Designing a minibinder against a PAN/apple domain protein

The target is a PAN/apple domain protein from the bacterium Teredinibacter turnerae, and the sequence used here may be just one domain of it. The binding site combines an exposed strand, a neighbouring helix and nearby loops, with charged residues around a largely hydrophobic centre.

Target sequence: MKRLRKTVVHHVIGSLVLGLFACCSGAYAQYYEFPVLNTMGNTDLPGNDIQHYVLPSSYVGNIDLREGMCQGHCARNSNCASYTYVKPNVIDAYPHCYLKNTIPAAYSNSCCNSGSFFEADTDRAGADYRSFNSNQPRVCMDACMDESQCRAWTWVKPGIQAASGVCWLKTQWGSASPNTCCTSGRVEKGILH

Starting minibinder, 63 residues: MKKKLVVFFDYETPEGEEKYFSSEKDVKNKKEAKEFLEEALEEFMKRNGVTEITNVFMFIKRK

The two are predicted to dock like this:
């Protein structure tokens, strides 16, 4: 909702044509923030399914956009932490999309491509500009997308810095480092305008 | 490194059926991103007789 409303439709007269053209009027009055999706080719994330879609071929056209549909379902579902896209001709003739409320352990498997907007067990230290409590890393991502200076976020798991989880919002991507404390993510800015 | 921009949205067919679609393209800069989004949204609406698109979500794929 927030990303959609800010990005395309509601600032431009109710016509997408005028919105895109109008928003290019010099000063780039608005920059949109895009979460970065991390993809894992030939990878399965078994377990923790919360939603399942069979992706009909009639919505893909001549270019295989069906994994993009799965990614989009995850992007818009506030309970989605990861997805697995099962390729056609594995379960049946159609591809299948599984949304998950965690990021399960990854296993190599040609059946599947997987991904997440979250970086599991990853810290991105530095460049902090504010923090707040939350028990859901998605709240960190949504806050970062809403704030023009935010480029990355790190969610510190409950019980480490506070009883709740803690979101740290950052002005730079920084370097990723493995750390079980944390879930992190990146936001790309400035692509529209 | 190229960025792949993805757009995902809901729409209503002329017959009133609720559907969704996604499109994606490698883009190098703001100009290519704007051209892609114009094509992905405006041309889609024109070709399919769609007058309203809702719940638009965009994201970036990177390695």
């Amino acid at each position: 909702m927030k990303r959609l409303r800010k990005t395309v439709v509601h600032h431009v007269i109710g016509s997408l044509v005028l919105g895109l053209f109008a928003c290019c009027s010099g000063a780039y009055a608005q920059y949109y923030e895009f979460p970065v999706l991390n993809t894992m080719g030939n990878t399965d994330l078994p377990g923790n399914d919360i939603q399942h879609y069979v992706l009909p071929s009639s919505y893909v056209g001549n270019i295989d956009l069906r994994e993009g549909m799965c990614q989009g379902h995850c992007a818009r579902n506030s309970n989605c932490a990861s997805y697995t896209y099962v390729k056609p001709n594995v379960i049946d003739a159609y591809p299948h999309c599984y949304l998950k409320n965690t990021i399960p352990a990854a296993y190599s498997n040609s059946c599947c491509n997987s991904g997440s907007f979250f970086e599991a067990d990853t810290d991105r230290a530095g460049a902090d500009y504010r923090s707040f409590n939350s028990n859901q890393p998605r709240v960190c991502m949504d806050a970062c997308m809403d704030e023009s200076q935010c480029r990355a976020w790190t969610w510190v798991k409950p019980g480490i810095q506070a009883a709740s989880g803690v979101c740290w919002l950052k002005t730079q991507w920084g370097s990723a480092s493995p750390n079980t404390c944390c879930t992190s993510g990146r936001v790309e800015k400035g692509i529209l305008h | 490194m190229k960025k792949k921009l993805v757009v995902f949205f809901d729409y209503e067919t002329p017959e009133g059926e609720e559907k969704y679609f996604s499109s994606e393209k490698d883009v190098k800069n703001k100009k290519e991103a704007k051209e892609f989004l114009e094509e992905a949204l405006e041309e889609f609406m024109k070709r399919n007789g769609v007058t309203e698109i809702t719940n638009v979500f965009m994201f970036i794929k990177r390695k």

Every structure and every effect on binding described here comes from computer prediction, with nothing measured in the lab.

In the starting model, the binder's third strand runs alongside target Pro35 and Leu37, while its first two strands face the target helix around Met69 and Arg76. Each mutant is made from the baseline, meaning the best design so far, and compared with it.

1. Problem: What does I53E/F57L do to the starting design? Solution: The mutant is predicted to bind far worse and is dropped. Binder Phe57, on the third strand, rests against a broad patch including target Pro35, Ala75, Arg76 and Met145, while binder Ile53, in a loop, only grazes target Leu16. The mutant cannot be placed reliably on the target. Leucine may cover too little of the patch, or glutamate may be unwelcome near a hydrophobic residue, but the two effects cannot be separated.

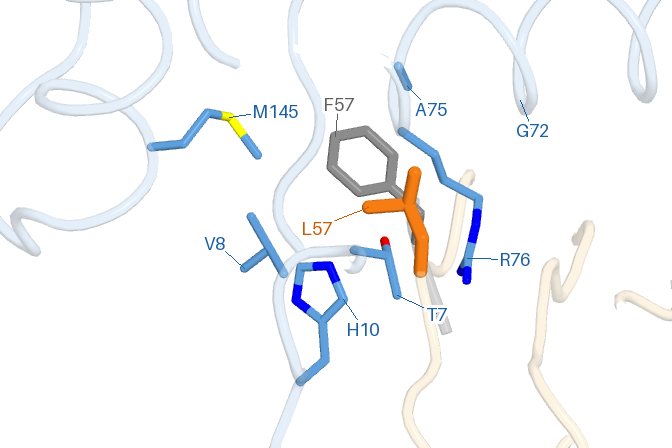
The F57L change, with the old side chain in gray, the new one in orange and target residues, including Ala75, Arg76 and Met145, in blue. Here and below, any dashes link polar atoms that lie close in one sampled model; only those that persist from model to model count as bonds in the text.

2. Problem: How does I53V fare alone? Solution: It scores below the baseline, which stays. Valine is one carbon shorter and loses the light contact with target Leu16. The binder also moves, taking its Lys30 away from target Ile191. Such a faint contact hardly explains the result, so isoleucine may also help shape the binder's loop.

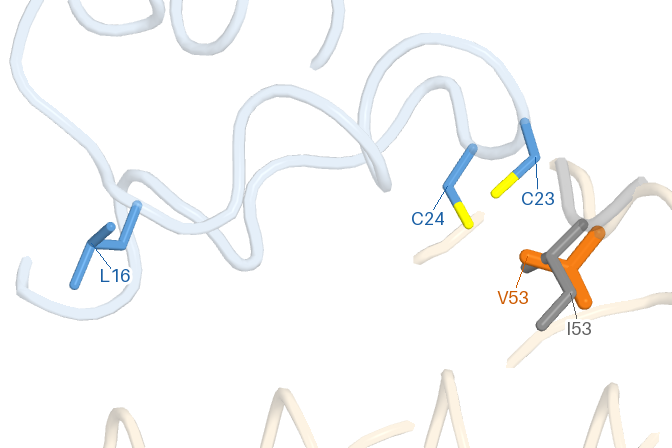
The I53V change beside target Leu16, Cys23 and Cys24.

3. Problem: What follows from E42V/F59T? Solution: The pair is expected to hurt binding greatly and is discarded. Binder Phe59, on the third strand, nestles among target Pro35, Leu37, Gln71, Gly72, Ala75 and Phe117, bridging strand and helix. Glu42, on the binder's helix, merely brushes target Leu16. No dependable complex emerges for the mutant. The likelier cause is that small, polar threonine cannot fill the ring's pocket, though neither change is tested alone.

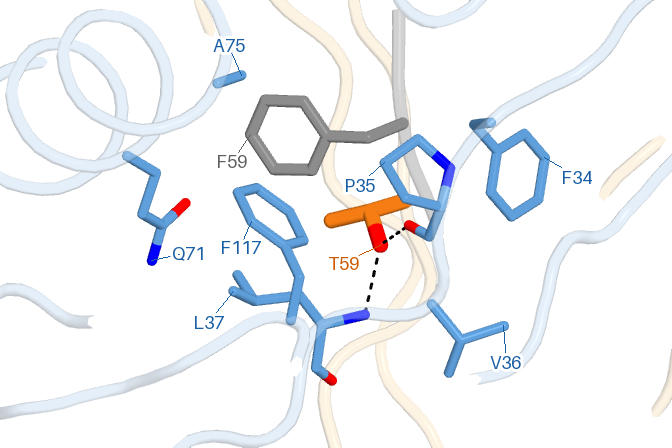
The F59T change among target Pro35, Leu37, Gln71, Ala75 and Phe117.

4. Problem: How does E42Y/F59Y/R62N compare? Solution: It is predicted to bind worse, so the baseline stands. Tyrosine keeps a ring at binder position 59 but brings a hydroxyl to a mostly nonpolar pocket. Asparagine replaces binder Arg62, a loop residue that touches target Val36 and Trp173 and pairs with Glu188. Burying the hydroxyl could be costly, but with three changes and an uncertain placement, the cause remains open.

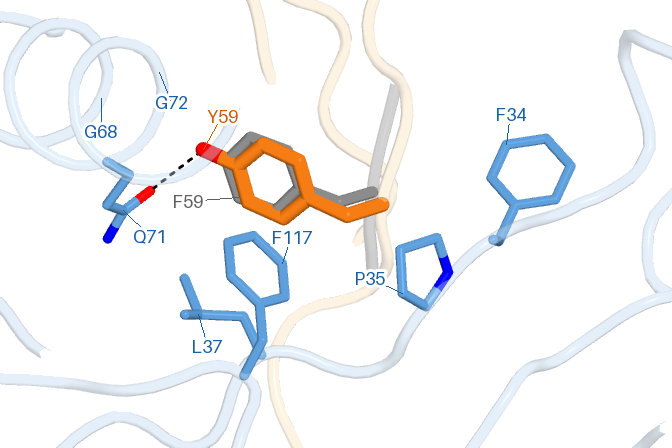
The F59Y change among target Pro35, Leu37, Gln71, Gly72 and Phe117.

5. Problem: What is the effect of D10Q? Solution: The mutant scores far above the baseline and takes its place. Binder Asp10, on the first strand, forms a salt bridge with target Arg76, whereas glutamine only skims that residue. As the binder resettles, its Tyr20 lies against target Arg76 and hydrogen bonds to it, while its Asn55 loses a backbone hydrogen bond to the same arginine. Giving up the salt bridge may let Arg76 find a better arrangement against the aromatic ring.

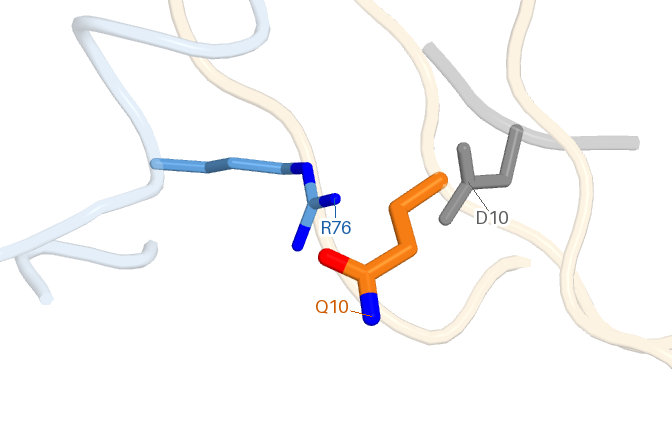
The D10Q change beside target Arg76.

6. Problem: Does N29D alter the prediction? Solution: It scores about level with the baseline and is not kept. Either residue in this binder loop makes only glancing contact with target Ile191, which offers a negative charge no partner. The binder moves and its Arg62 gains backbone hydrogen bonding with target Thr39, to no clear benefit.

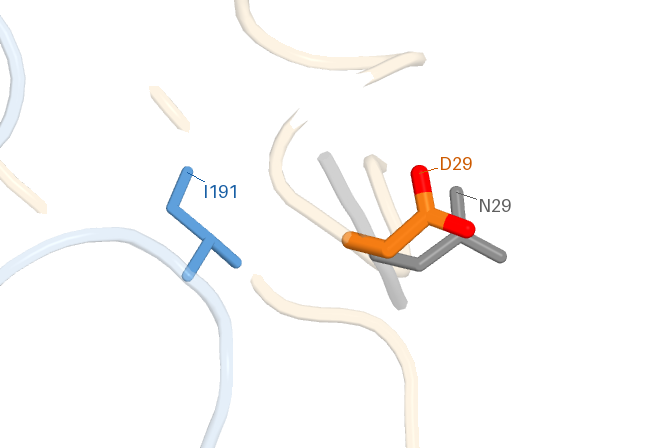
The N29D change beside target Ile191.

7. Problem: What comes of S22A/I60V? Solution: The mutant is predicted to bind about as well, and the baseline is unchanged. On the second strand, binder Ala22 keeps serine's contact with target Met69 and adds Gly68. Binder Val60, like isoleucine, sits against target Phe34 and Glu188 and pairs its backbone with Pro35 and Leu37. Both side chains suit a strand, which probably explains the tolerance. Elsewhere, binder Arg62 gains backbone bonding to target Thr39, while binder Lys61 loses its hydrogen bond to target Gln71.

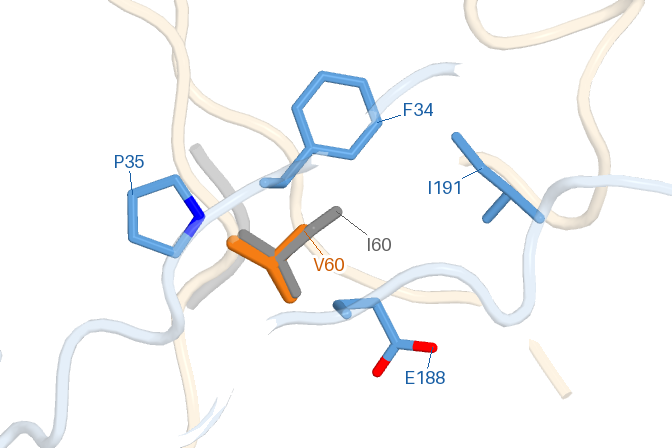
The I60V change with target Phe34, Pro35, Glu188 and Ile191.

8. Problem: Where does S23D/R62G land? Solution: It is expected to help and becomes the baseline. Binder position 23, on the second strand, grazes target Leu65 before and after. Binder Arg62 has a salt bridge with target Glu188 but also lies near the like charge of target Arg186. Glycine gives up those side-chain contacts and pairs its backbone with target Leu37, while binder Lys61 loses its bond to target Gln71. Less repulsion and longer strand pairing plausibly outweigh the losses, although S23D may contribute.

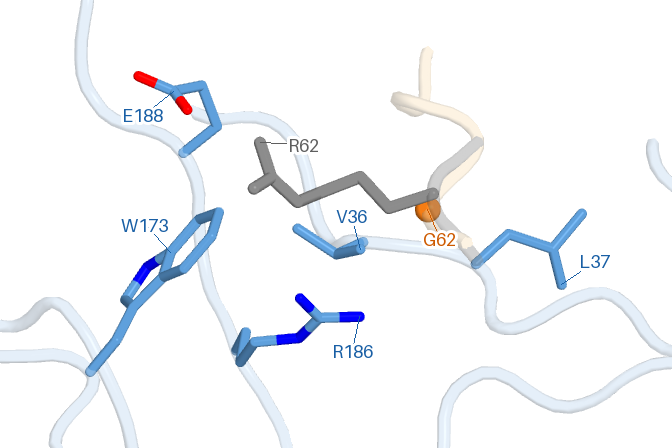
The R62G change with target Val36, Leu37, Trp173, Arg186 and Glu188.

9. Problem: What happens with Y20F/S22A/K61V? Solution: The mutant is predicted to bind better, and all three changes carry forward. Binder Phe20 stays against target His73 and Arg76 without tyrosine's hydrogen bond, suggesting that the ring is enough. Binder Ala22 reaches target Leu65 as well as Met69. Binder Val61 keeps lysine's light contact with target Leu37 and Gln71 and also brushes Thr39. In the adjusted position, binder Phe21 and Asp23 meet target Val60, and binder Glu24 meets target Ile63. A closer fit along the second strand may be the benefit, but no single change can claim it.

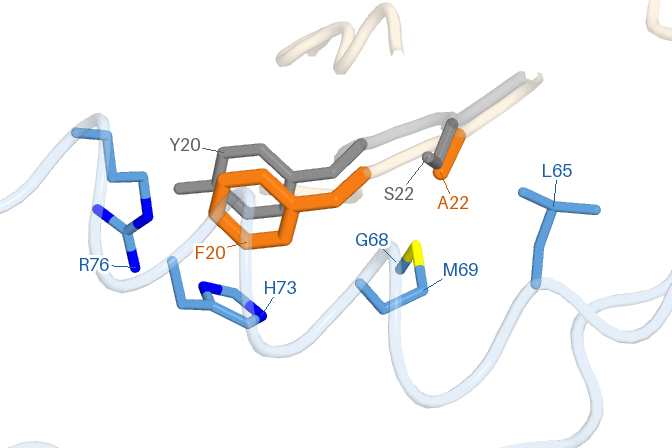
The Y20F/S22A changes with target Leu65, Met69, His73 and Arg76.

10. Problem: How does the design respond to F8R/L41Y? Solution: The mutant scores far below the baseline and is dropped. Binder Phe8, on the first strand, covers target Met69, Gly72 and His73, while Leu41 on the binder's helix just reaches target Val12. The mutant has no trustworthy bound arrangement. A glycine leaves a shallow hollow on a helix, which probably suits a flat ring better than a charged arginine, though the added bulk at position 41 could also matter.

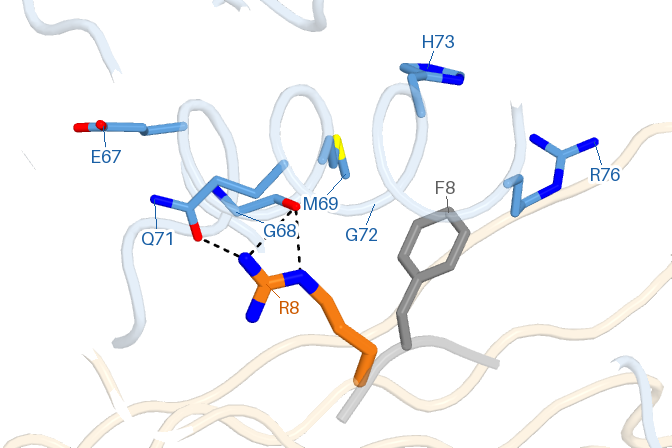
The F8R change with target Met69, Gly72, His73 and Arg76.

11. Problem: What does E42D/M58R bring? Solution: It is expected to make little difference and is not adopted. Neither acid at binder position 42 has a lasting target contact. On the third strand, binder Met58 lies against target Tyr31 and Phe34. Arginine keeps the Phe34 contact and hydrogen bonds to the backbone of target Gln30 and Glu33, and the binder's own Leu37 also reaches target Phe34. The new contacts seem only to offset the lost packing.

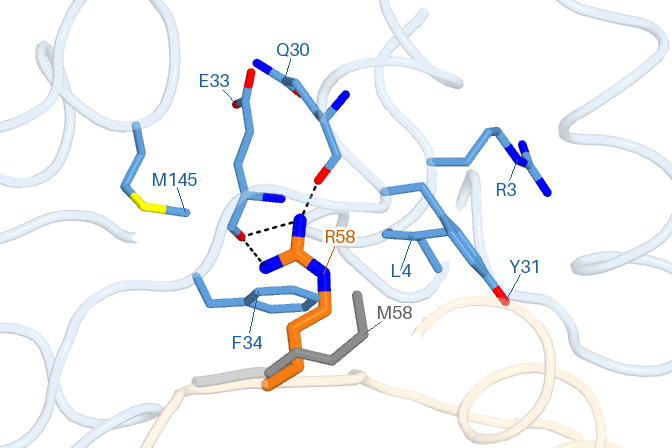
The M58R change with target Gln30, Tyr31, Glu33 and Phe34.

12. Problem: What about V61N? Solution: This mutant is predicted to bind far worse, so valine stays. Both side chains lightly touch target Leu37, Thr39 and Gln71, so local contacts do not explain the drop. The binder does move: its Ile60 gains target Val36, but its Phe21 and Asp23 leave target Val60 and its Ala22 leaves target Leu65. Valine favors strand geometry much more than asparagine does, and may hold the sheet in a shape that fits.

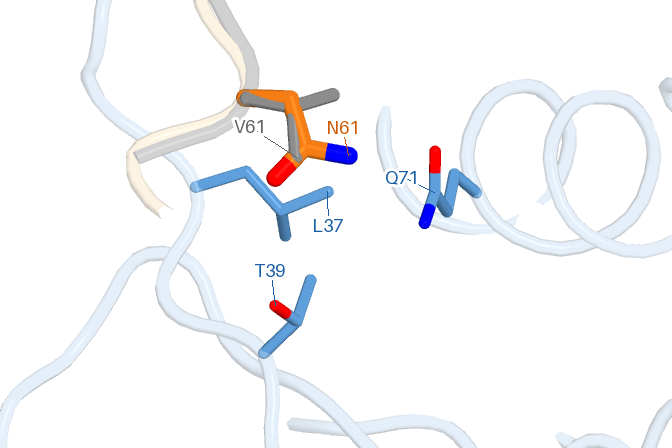
The V61N change with target Leu37, Thr39 and Gln71.

13. Problem: How does L41M/M45L, on the binder's helix, turn out? Solution: It scores on a par with the baseline, which is retained. Where leucine only grazes target Val12, binder Met41 settles against target Val17 and Phe21. Binder position 45 has no consistent target contact either way. With some repositioning, binder Phe20 gains target Met69 and binder Arg47 hydrogen bonds to the backbone of target Tyr59. Added contacts evidently need not improve the prediction.

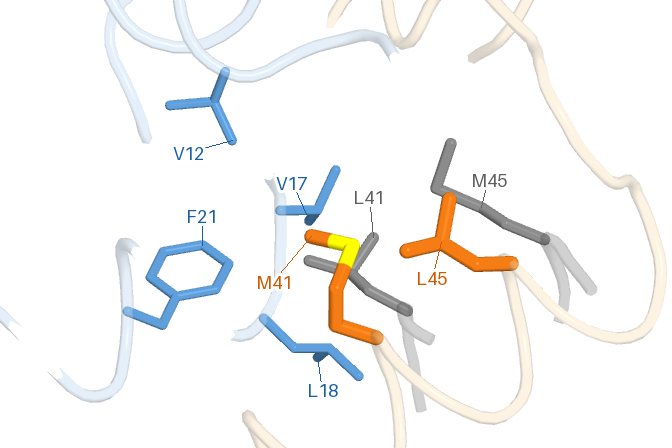
The L41M/M45L changes with target Val12, Val17, Leu18 and Phe21.

14. Problem: What is the result of F8L/A33I/K34W? Solution: The set is expected to hurt badly and is discarded. Binder Leu8 retains target Gly72 but loses Met69 and His73. On the binder's helix, faint contacts give way to firmer ones, with Ile33 against target Tyr32 and Phe34, and Trp34 against target Met1 and Leu16. Meanwhile, binder Phe21 and Asp23 come away from target Val60. Losing the ring would fit with mutant 10, but the bulkier helix may also push the binder out of position.

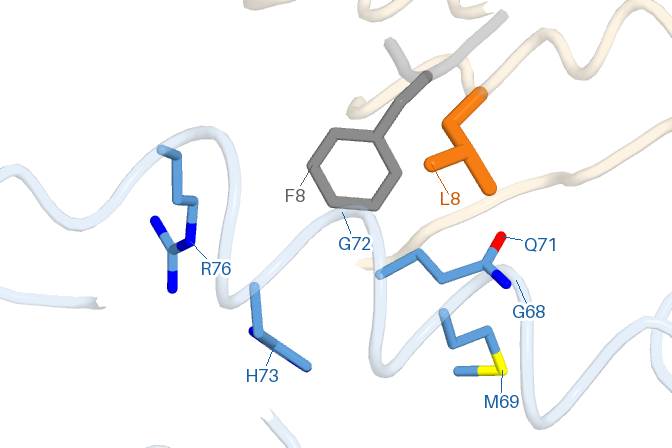
The F8L change with target Met69, Gly72, His73 and Arg76.

15. Problem: How does F21Y/N55Q perform? Solution: It scores below the baseline and is set aside. Binder Phe21 leans on target Val60, whereas tyrosine only skims target Met69. On the third strand, binder position 55 loses its slight contact with target Arg3. Binder Ala22 and Asp23 also part from target Leu65 and Val60, respectively. The hydroxyl may suit this hydrophobic loop poorly, although N55Q cannot be ruled out.

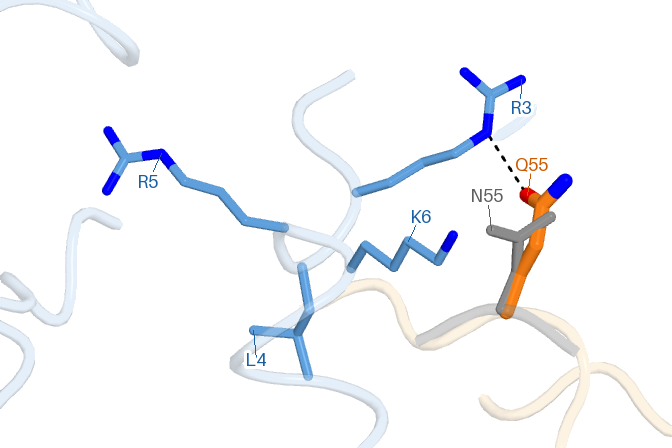
The N55Q change with target Arg3, Leu4, Arg5 and Lys6.

16. Problem: What does F57A do? Solution: It is predicted to bind worse, and phenylalanine stays. Binder Phe57 presses against target Ala75 and Arg76, while alanine scarcely reaches target Gly72 and Ala75. The binder slides, gaining a hydrogen bond from its Gln10 to target Arg76 and contacts with target Gly68 and Ile13. However, binder Phe20, Phe21 and Ala22 lose target Arg76, Val60 and Leu65, respectively. This single change suggests that the large side chain both covers the helix and keeps the second strand seated.

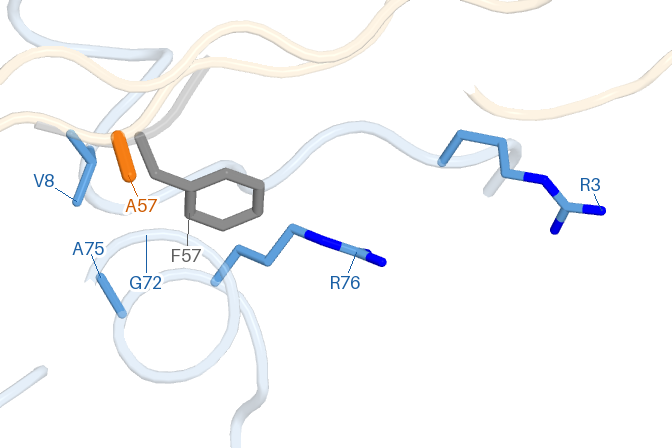
The F57A change with target Gly72, Ala75 and Arg76.

The best design overall is mutant 9, which carries D10Q/Y20F/S22A/S23D/K61V/R62G. It is predicted to bind far better than the start, and its interface is modelled with confidence.

Final sequence: MKKKLVVFFQYETPEGEEKFFADEKDVKNKKEAKEFLEEALEEFMKRNGVTEITNVFMFIVGK

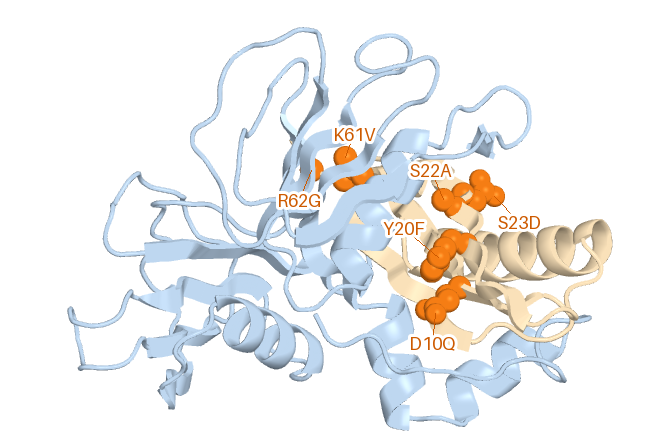
The whole final complex, with the target in pale blue, the binder in pale orange and the side chains that differ from the start as orange spheres.

For this target, the predictions favor a binder that pairs a strand with target Pro35 and Leu37 and lays aromatic rings over the adjacent helix. Binder Ile60 and Gly62 supply the backbone pairing, with valine tolerated at 60 and much preferred to asparagine at 61. Binder Phe59 fills the pocket between strand and helix, while Phe8, Phe20 and Phe57 cover the helix from target Met69 to Arg76. Binder Phe21 and Ala22 offer nonpolar surface to target Val60 and Leu65, and binder position 58 appears to accept methionine or arginine against target Phe34.

The predictions also favor neutral glutamine over aspartate at binder position 10 and, less certainly, glycine over arginine at 62, although each choice costs a salt bridge. They argue against shortening binder Ile53, removing the rings at 8, 57 or 59, and adding hydroxyls at 21 or 59. Of these warnings, only those for positions 53 and 57 rest on changes tested alone.